Nanobody mutations at a surface of ribosome-binding factor A

The surface covered by the nanobody on ribosome-binding factor A, from an Elusimicrobiota bacterium, combined β-strands bearing leucine and threonine side chains, a proline-containing loop and adjoining helical residues. The structures and binding effects described here, however plausible, were computed rather than measured.

Target sequence: MISRRLERVNELLLREIANFVLENQPPDTGLLTFTSVKTTDDLMSARVFYSVLGSDAEKTRAAEALNGMKYDLTRSMRRLESLRRIPVLEFVWDETPERAARINELIQRIHTEEPPPPAPRRRKRPEGQ

Starting nanobody sequence: QVQLVESGGGLVQAGGSLRLSCAASGSTSSITQMGWYRQAPGKERELVAAITLRNGNTYYADSVKGRFTISRDNAKNTVYLQMNSLKPEDTAVYYCAAGNALRGFDYWGQGTQVTVSS

Here is the predicted structure of the unmutated complex.
């Protein structure tokens, strides 16, 4: 049961967190993907779900890097005029079926557009195109 | 909308090298990562290598670590896959892919065939 307001807050936070991390991510932390944000009804805290493609060492370094960024990330987000208060962030490893379904959905698009190489809108259908 | 064009595929003997290129054009400002997938006949498509475009973090599949190197030329919106010490098992269609951390890889090239003979 997520209200429309919470959905907007979750989407805003997800976008801002992903952008900040992409600009500040340290080396050797693998390929980070943020999958969802779950903010509490009172807007006091938010769980930020993520996944990492990489070695076990890179996954560990990613978790450490994310936790080390919390202060600077929170400070950066205070500039957002749409939020009066920034929820306390907790980064949570995401192995849920929703992440797997997202991967399957991408694979399904490729198979459905088989030949996506000649059919996809990669050039908006080059005129030749 | 983003268009991806691969080049550099071909036939090479085992132990040889190839360099694949993927040029991105169009609305590329939303792209934060690019990578290479491959698909051999009868197998599932697998992510081979990926790179984040701003800070250069990389991922490599275990089967290619030490042999393949992904890199990016920021000025040309192009990523490269340098493939060394090629094996027959590397034979596949290689697809360039691009996207961002929120949606993964949304854009795909047409693929380029790499064939490694014994």
């Amino acid at each position: 049961m997520i209200s429309r307001r919470l959905e907007r807050v979750n989407e805003l936070l997800l976008r801002e967190i992903a952008n900040f991390v992409l600009e500040n991510q340290p080396p050797d932390t693998g390929l980070l993907t943020f999958t969802s944000v779950k903010t509490t009804d009172d807007l006091m805290s938010a769980r930020v779900f993520y996944s990492v493609l990489g070695s076990d060492a890179e996954k560990t370094r990613a978790a450490e890097a994310l936790n080390g960024m919390k202060y600077d990330l929170t400070r950066s987000m205070r500039r957002l005029e749409s939020l009066r208060r920034i929820p306390v962030l907790e980064f949570v490893w995401d192995e849920t079926p929703e992440r797997a379904a997202r991967i399957n959905e991408l694979i399904q698009r490729i198979h459905t557009e088989e030949p996506p190489p000649p059919a996809p809108r990669r050039r908006k259908r080059p005129e030749g195109q | 909308q983003v268009q991806l064009v691969e080049s550099g595929g071909g036939l090479v003997q085992a132990g040889g090298s190839l360099r694949l290129s993927c040029a991105a054009s169009g609305s590329t400002s939303s792209i934060t990562q690019m990578g290479w997938y491959r698909q051999a006949p009868g197998k599932e498509r697998e992510l081979v290598a990926a790179i984040t475009l701003r800070n250069g973090n990389t991922y490599y599949a275990d089967s290619v670590k030490g042999r393949f190197t992904i890199s990016r030329d920021n000025a040309k919106n192009t990523v490269y896959l340098q493939m060394n010490s090629l094996k027959p098992e590397d034979t596949a269609v290689y697809y360039c892919a691009a996207g961002n951390a929120l949606r993964g890889f949304d854009y795909w090239g047409q693929g380029t065939q790499v064939t490694v003979s014994s």

Residues were numbered sequentially along each chain, without an antibody numbering scheme. All mutations were in the binder, and each candidate was made from and compared with the working design, the best up to that point. The starting nanobody could not be placed on the target with confidence.

The first candidate, N57→R/T58→R/A101→V, ranked lower than the start. It added two positive charges to CDR2 and a branched side chain to CDR3. Neither version had a reliable pose, so contacts could not explain the decline.

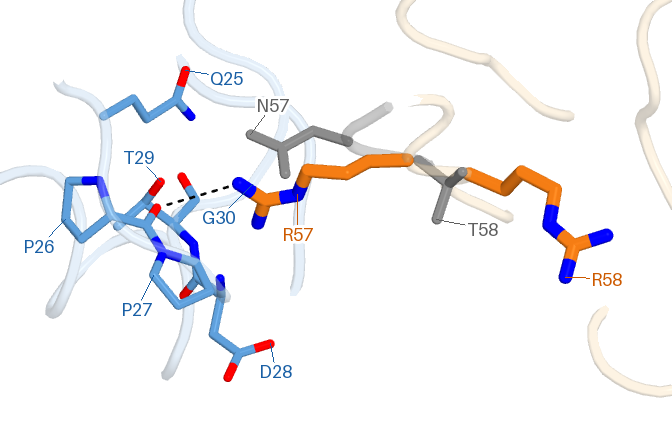
N57→R/T58→R with target residues Q25 to G30; close-ups show old side chains in gray, new ones in orange and target residues in blue. Here and below, any dashes link polar atoms that lie close in one sampled model; the discussion ignores those that don't recur across predictions.

With T52→I/N100→D, predicted binding was reduced. CDR2 lost a hydroxyl group and CDR3 gained an acid, but the binder's placement remained uncertain, as did the cause.

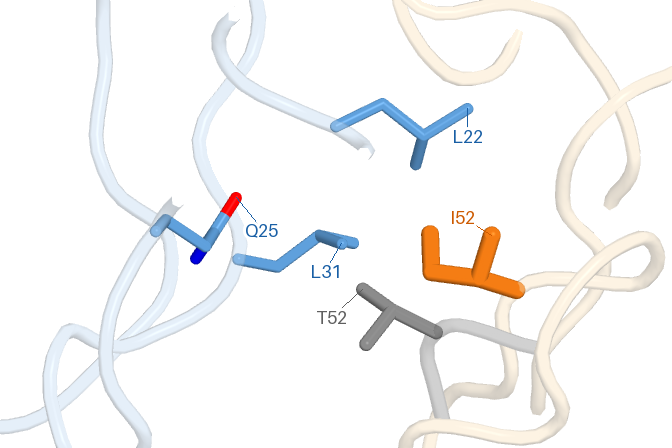
T52→I with target L22, Q25 and L31.

N55→E left predicted binding essentially unchanged. Exchanging this CDR2 amide for a longer, acidic side chain did not settle the pose, and the start remained the working design.

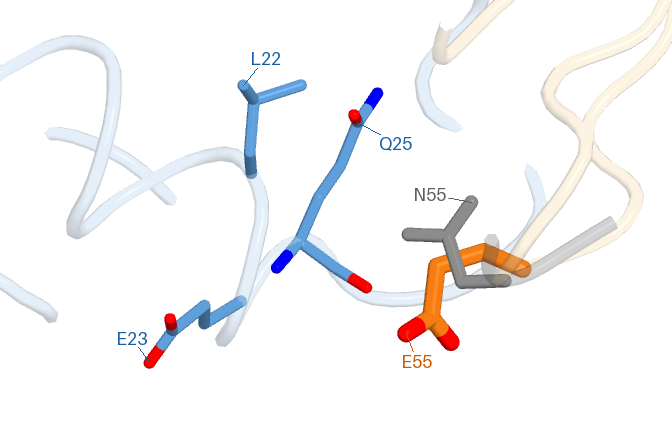
N55→E with target L22, E23 and Q25.

The CDR3 pair R103→W/G104→D came out ahead in the prediction. A defined pose emerged, with W103 lying against target L53 and P97, while D104 made no consistent contact. A broad indole ring plausibly suited these nonpolar residues better than a charged arginine, although the mutations were not tested separately. Both entered the working design.

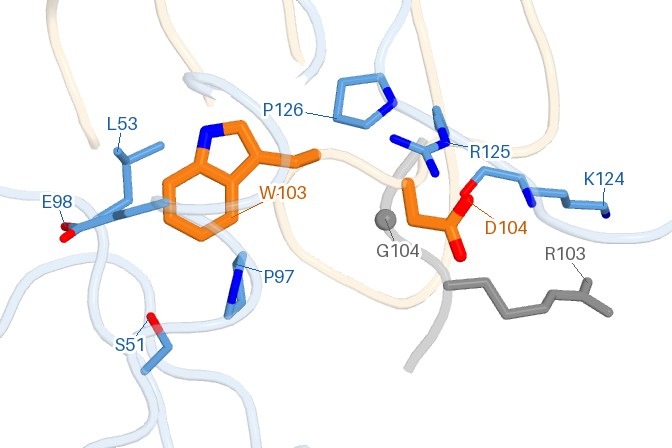
R103→W/G104→D with target S51, L53, P97 and E98, the old binder superimposed on the new pose.

I51→M/T52→V scored far below the working design. In CDR2, I51 had only grazed target L31, and T52 had brushed target L22 and L31, yet the pose became uncertain. Such light contacts did not account for so large a loss.

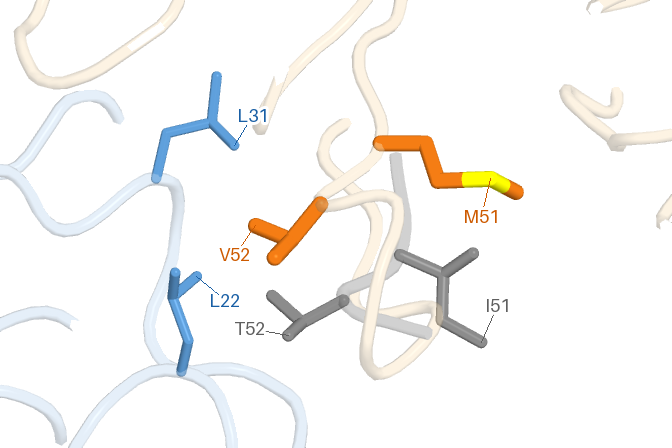
I51→M/T52→V with target L22 and L31.

The candidate carrying N55→R/Y59→F was predicted to bind much worse. N55 had hydrogen-bonded to target Q25 and the backbone of L22, while Y59 had rested on target L31, L53 and G54. Arginine may have been too long for those bonds, and phenylalanine kept the ring but lacked its hydroxyl. No reliable pose remained, and the two effects could not be separated.

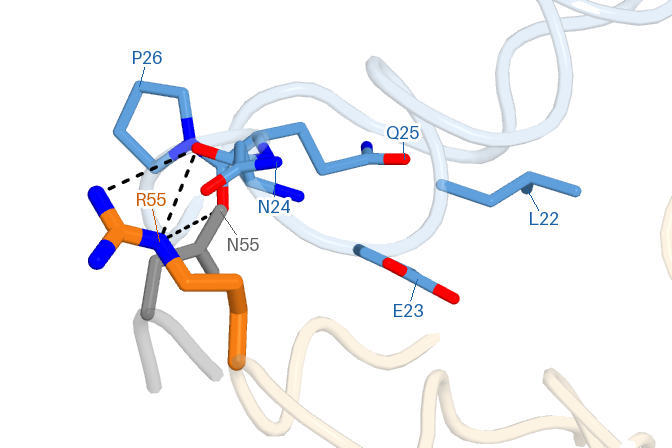
N55→R with target residues L22 to P26.

R54→Y/N57→H/L102→M ranked far lower. R54 had formed a salt bridge with target E23, N57 had hydrogen-bonded to target Q25 and the P26 backbone, and L102 had covered target L31, T33 and L53. Tyrosine could not supply the charge for that bridge, but any of the three mutations might have caused the accompanying loss of a defined pose.

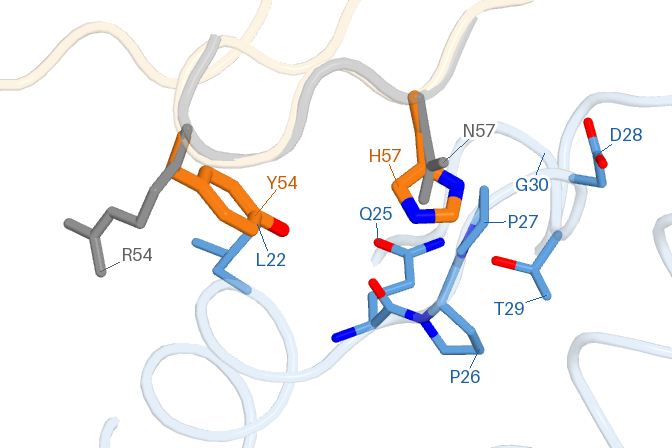
R54→Y/N57→H with target L22 and Q25 to G30, the candidate superimposed on the earlier pose.

For I51→V/Y59→N, predicted binding was sharply reduced, and the placement became unreliable. Valine shortened a side chain that had scarcely reached target L31. Asparagine removed the aromatic ring that had lain across target L31, L53 and G54, the larger chemical change at the interface.

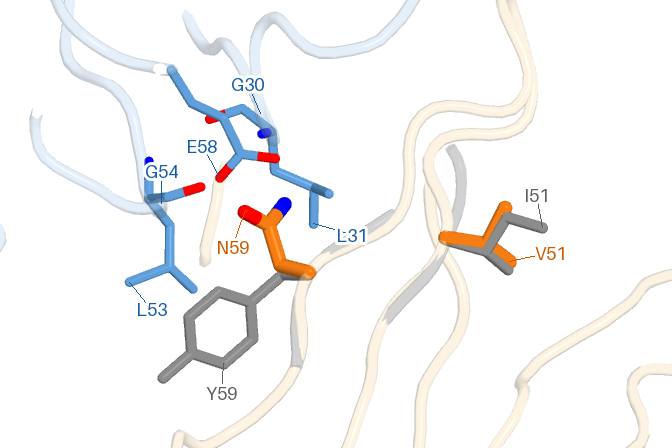
I51→V/Y59→N with target L31, L53 and G54, overlaid on the earlier pose.

I51→V/N57→D/Y59→L came out far behind in the prediction, with no dependable pose. Besides trimming I51, it put a negative charge where N57 had bonded to the target loop at Q25 and P26, and replaced the flat ring of Y59 with a branched aliphatic group. Aspartate lacks asparagine's side-chain hydrogen-bond donor, which may have contributed.

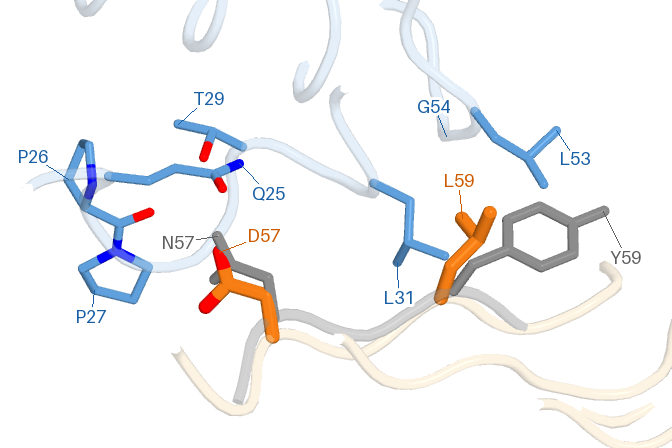
N57→D/Y59→L with target Q25, P26, L31 and L53, overlaid on the earlier pose.

The single mutation N55→K scored far below the working design. Lysine replaced the amide that had bonded to target Q25 and the L22 backbone, and the binder could no longer be placed reliably. Together with the arginine-containing candidate, this suggested that a long, positive side chain fitted poorly here.

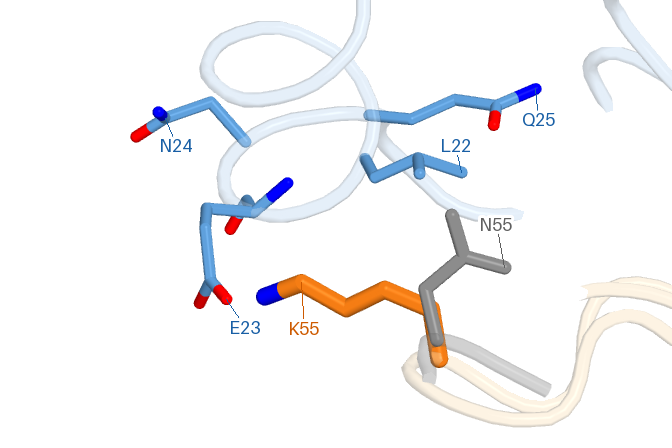
N55→K with target residues L22 to Q25, overlaid on the earlier pose.

Y59→N alone greatly reduced predicted binding. This one exchange was enough to leave the pose uncertain, without any mutation at binder position 51. A small polar amide probably could not replace the broad surface that tyrosine had presented to target L31, L53 and G54.

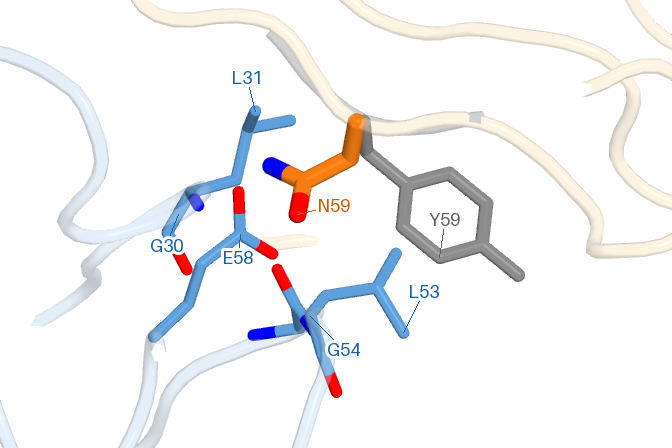
Y59→N with target L31, L53 and G54, overlaid on the earlier pose.

In CDR3, A101→N/L102→V/D106→W ranked higher, and the pose shifted. N101 packed against target T33, which alanine had hardly reached. The smaller V102 kept leucine's contact with target L53 but gave up L31 and T33. Neither residue at binder position 106 touched the target consistently. The gain could not be assigned to one mutation, and all three were carried forward.

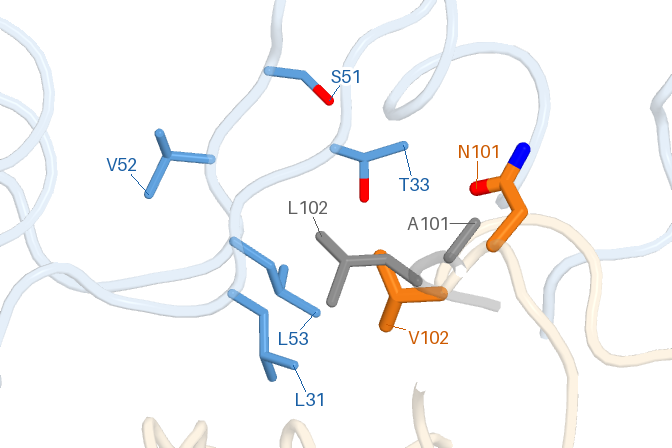
A101→N/L102→V with target L31, T33 and L53.

T52→E ranked about level with the working design. In a shifted pose, glutamate lay against target L22, which threonine had only brushed, and packing was gained between binder N55 and target L22 and between binder V102 and target L31. However, binder R54 lost its salt bridge to target E23, N55 its packing against target Q25, and N57 its bond to the target D28 backbone. These changes appeared to cancel, and the mutation was not kept.

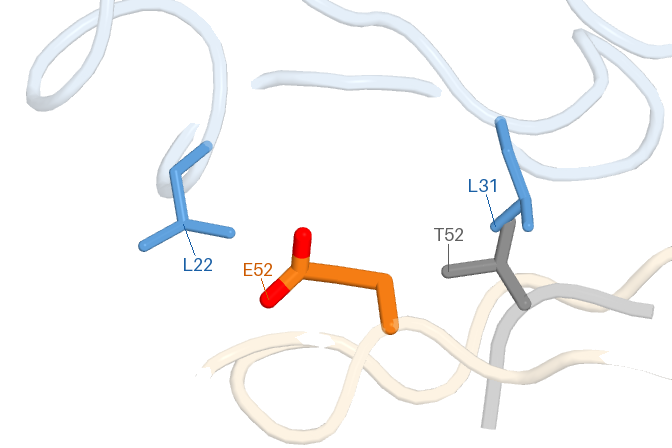
T52→E with target L22 and L31.

N55→D was predicted to bind far worse and gave no trustworthy pose. Aspartate is close to asparagine in size, but it is charged and its side chain cannot donate a hydrogen bond. The bonds to target Q25 and the L22 backbone therefore seemed to favor a neutral amide. Glutamate had made little difference here earlier, but in a design with no defined pose to lose.

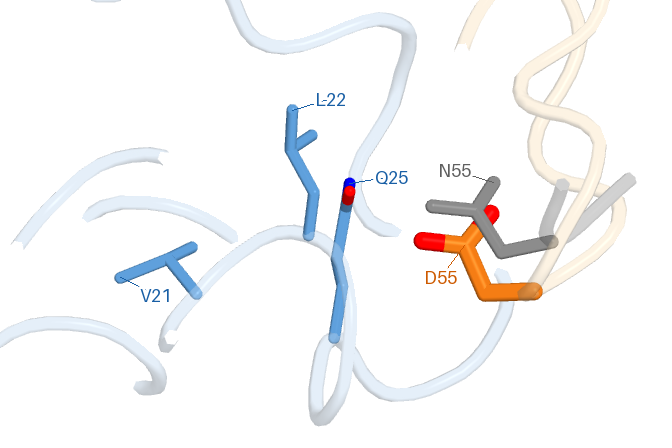
N55→D with target V21, L22 and Q25.

With N57→Y, predicted binding was improved. Asparagine had packed against target Q25 and P27 and bonded to the backbone of P26, D28 and T29. Tyrosine instead bonded to the backbone of target Q25 and P26 and lay along Q25, P26 and P27, consistent with the tendency of aromatic rings to stack on proline. As the pose shifted, binder Q33 gained hydrogen bonds to target T33 and the L32 backbone, and binder T52 settled against target L22. Binder R54, N55 and Y59 lost packing against target L22, Q25 and G54, respectively. Y57 joined the working design.

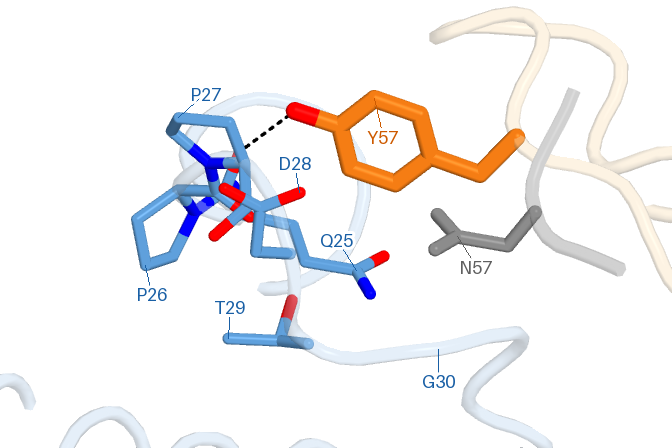
N57→Y with target residues Q25 to G30.

W106→N came out far behind in the prediction, and the placement became uncertain. W106 had made no persistent target contact, so the interface did not explain the result. The tryptophan may have supported the conformation of CDR3.

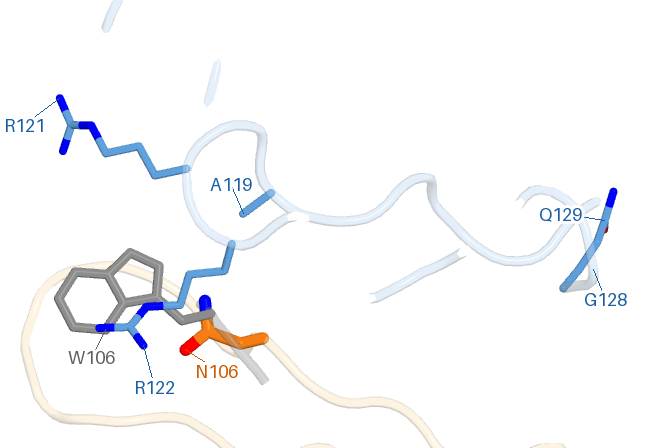
W106→N with target A119, R121, R122, G128 and Q129.

T58→N/N100→H/N101→F ranked much lower, without a reliable pose. T58 had only skimmed target L31, whereas the backbone of N100 had bonded to target T33, and N101 by then rested against target T35. Two bulkier rings may have crowded CDR3 against this strand, though none of the mutations was isolated.

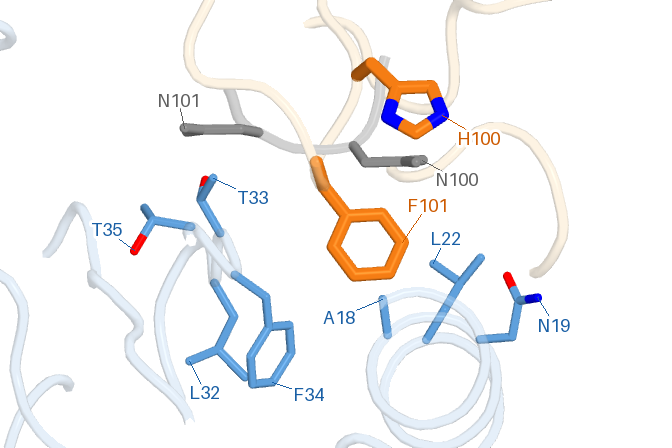
N100→H/N101→F with target N19, L22, T33 and T35.

Y57→I/V102→Y/W106→Q scored far below the working design. I57 kept only the packing against target Q25, losing the backbone bonds and proline contacts. Y102 still covered target L31, T33 and L53, and exchanged a backbone bond to T33 for bonds to target S51 and the L53 backbone. In the shifted pose, binder Q33 and N55 lost their bonds to target T33 and Q25, and binder N101 left target T35. Q106, like tryptophan, made no lasting contact. With so much altered together, the effect of Y102 itself remained unknown.

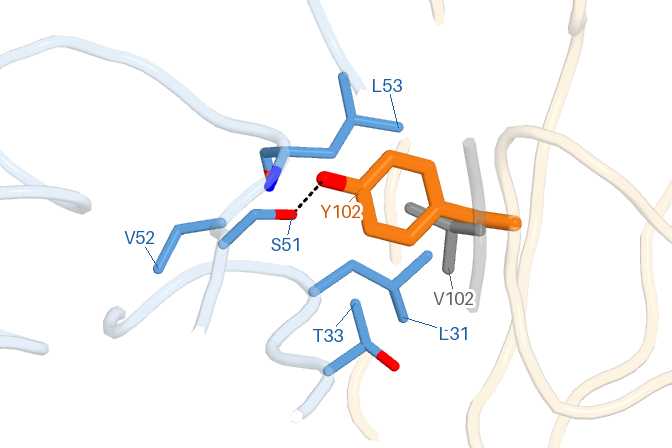
V102→Y with target L31, T33, S51 and L53.

The best design overall carried N57→Y/A101→N/L102→V/R103→W/G104→D/D106→W. It ranked far higher than the start, and its interface was predicted with moderate confidence.

Final nanobody sequence: QVQLVESGGGLVQAGGSLRLSCAASGSTSSITQMGWYRQAPGKERELVAAITLRNGYTYYADSVKGRFTISRDNAKNTVYLQMNSLKPEDTAVYYCAAGNNVWDFWYWGQGTQVTVSS

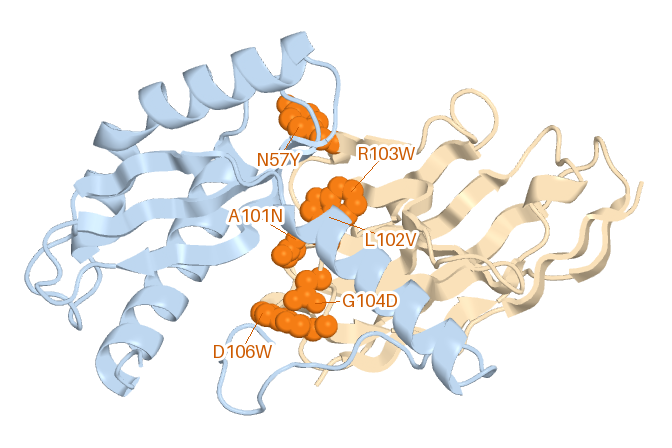
The final complex, with the target in pale blue, the binder in pale orange and side chains differing from the start as orange spheres.

Taken together, the predictions favored a binder that covered the target's strand leucines, L31 and L53, with aromatic or nonpolar side chains at positions 59, 102 and 103. Polar contacts bordered this patch: binder W103 bonded to target S51, and binder Q33 and the backbones of N100 and V102 bonded to target T33. Along the target's helix and loop, the favored binder residues were a tyrosine at 57 against the prolines and a short neutral amide at 55. Binder R54 paired with target E23, although one candidate lost that bridge at little net cost.

The predictions also favored keeping tryptophan at binder position 106, despite its lack of a stable contact. Once a pose was established, the clearest things to avoid were a charge of either sign at 55 and a small polar residue such as asparagine at 59 or 106. Rings at 100 and 101, and replacements of I51, were disfavored only in combination with other mutations.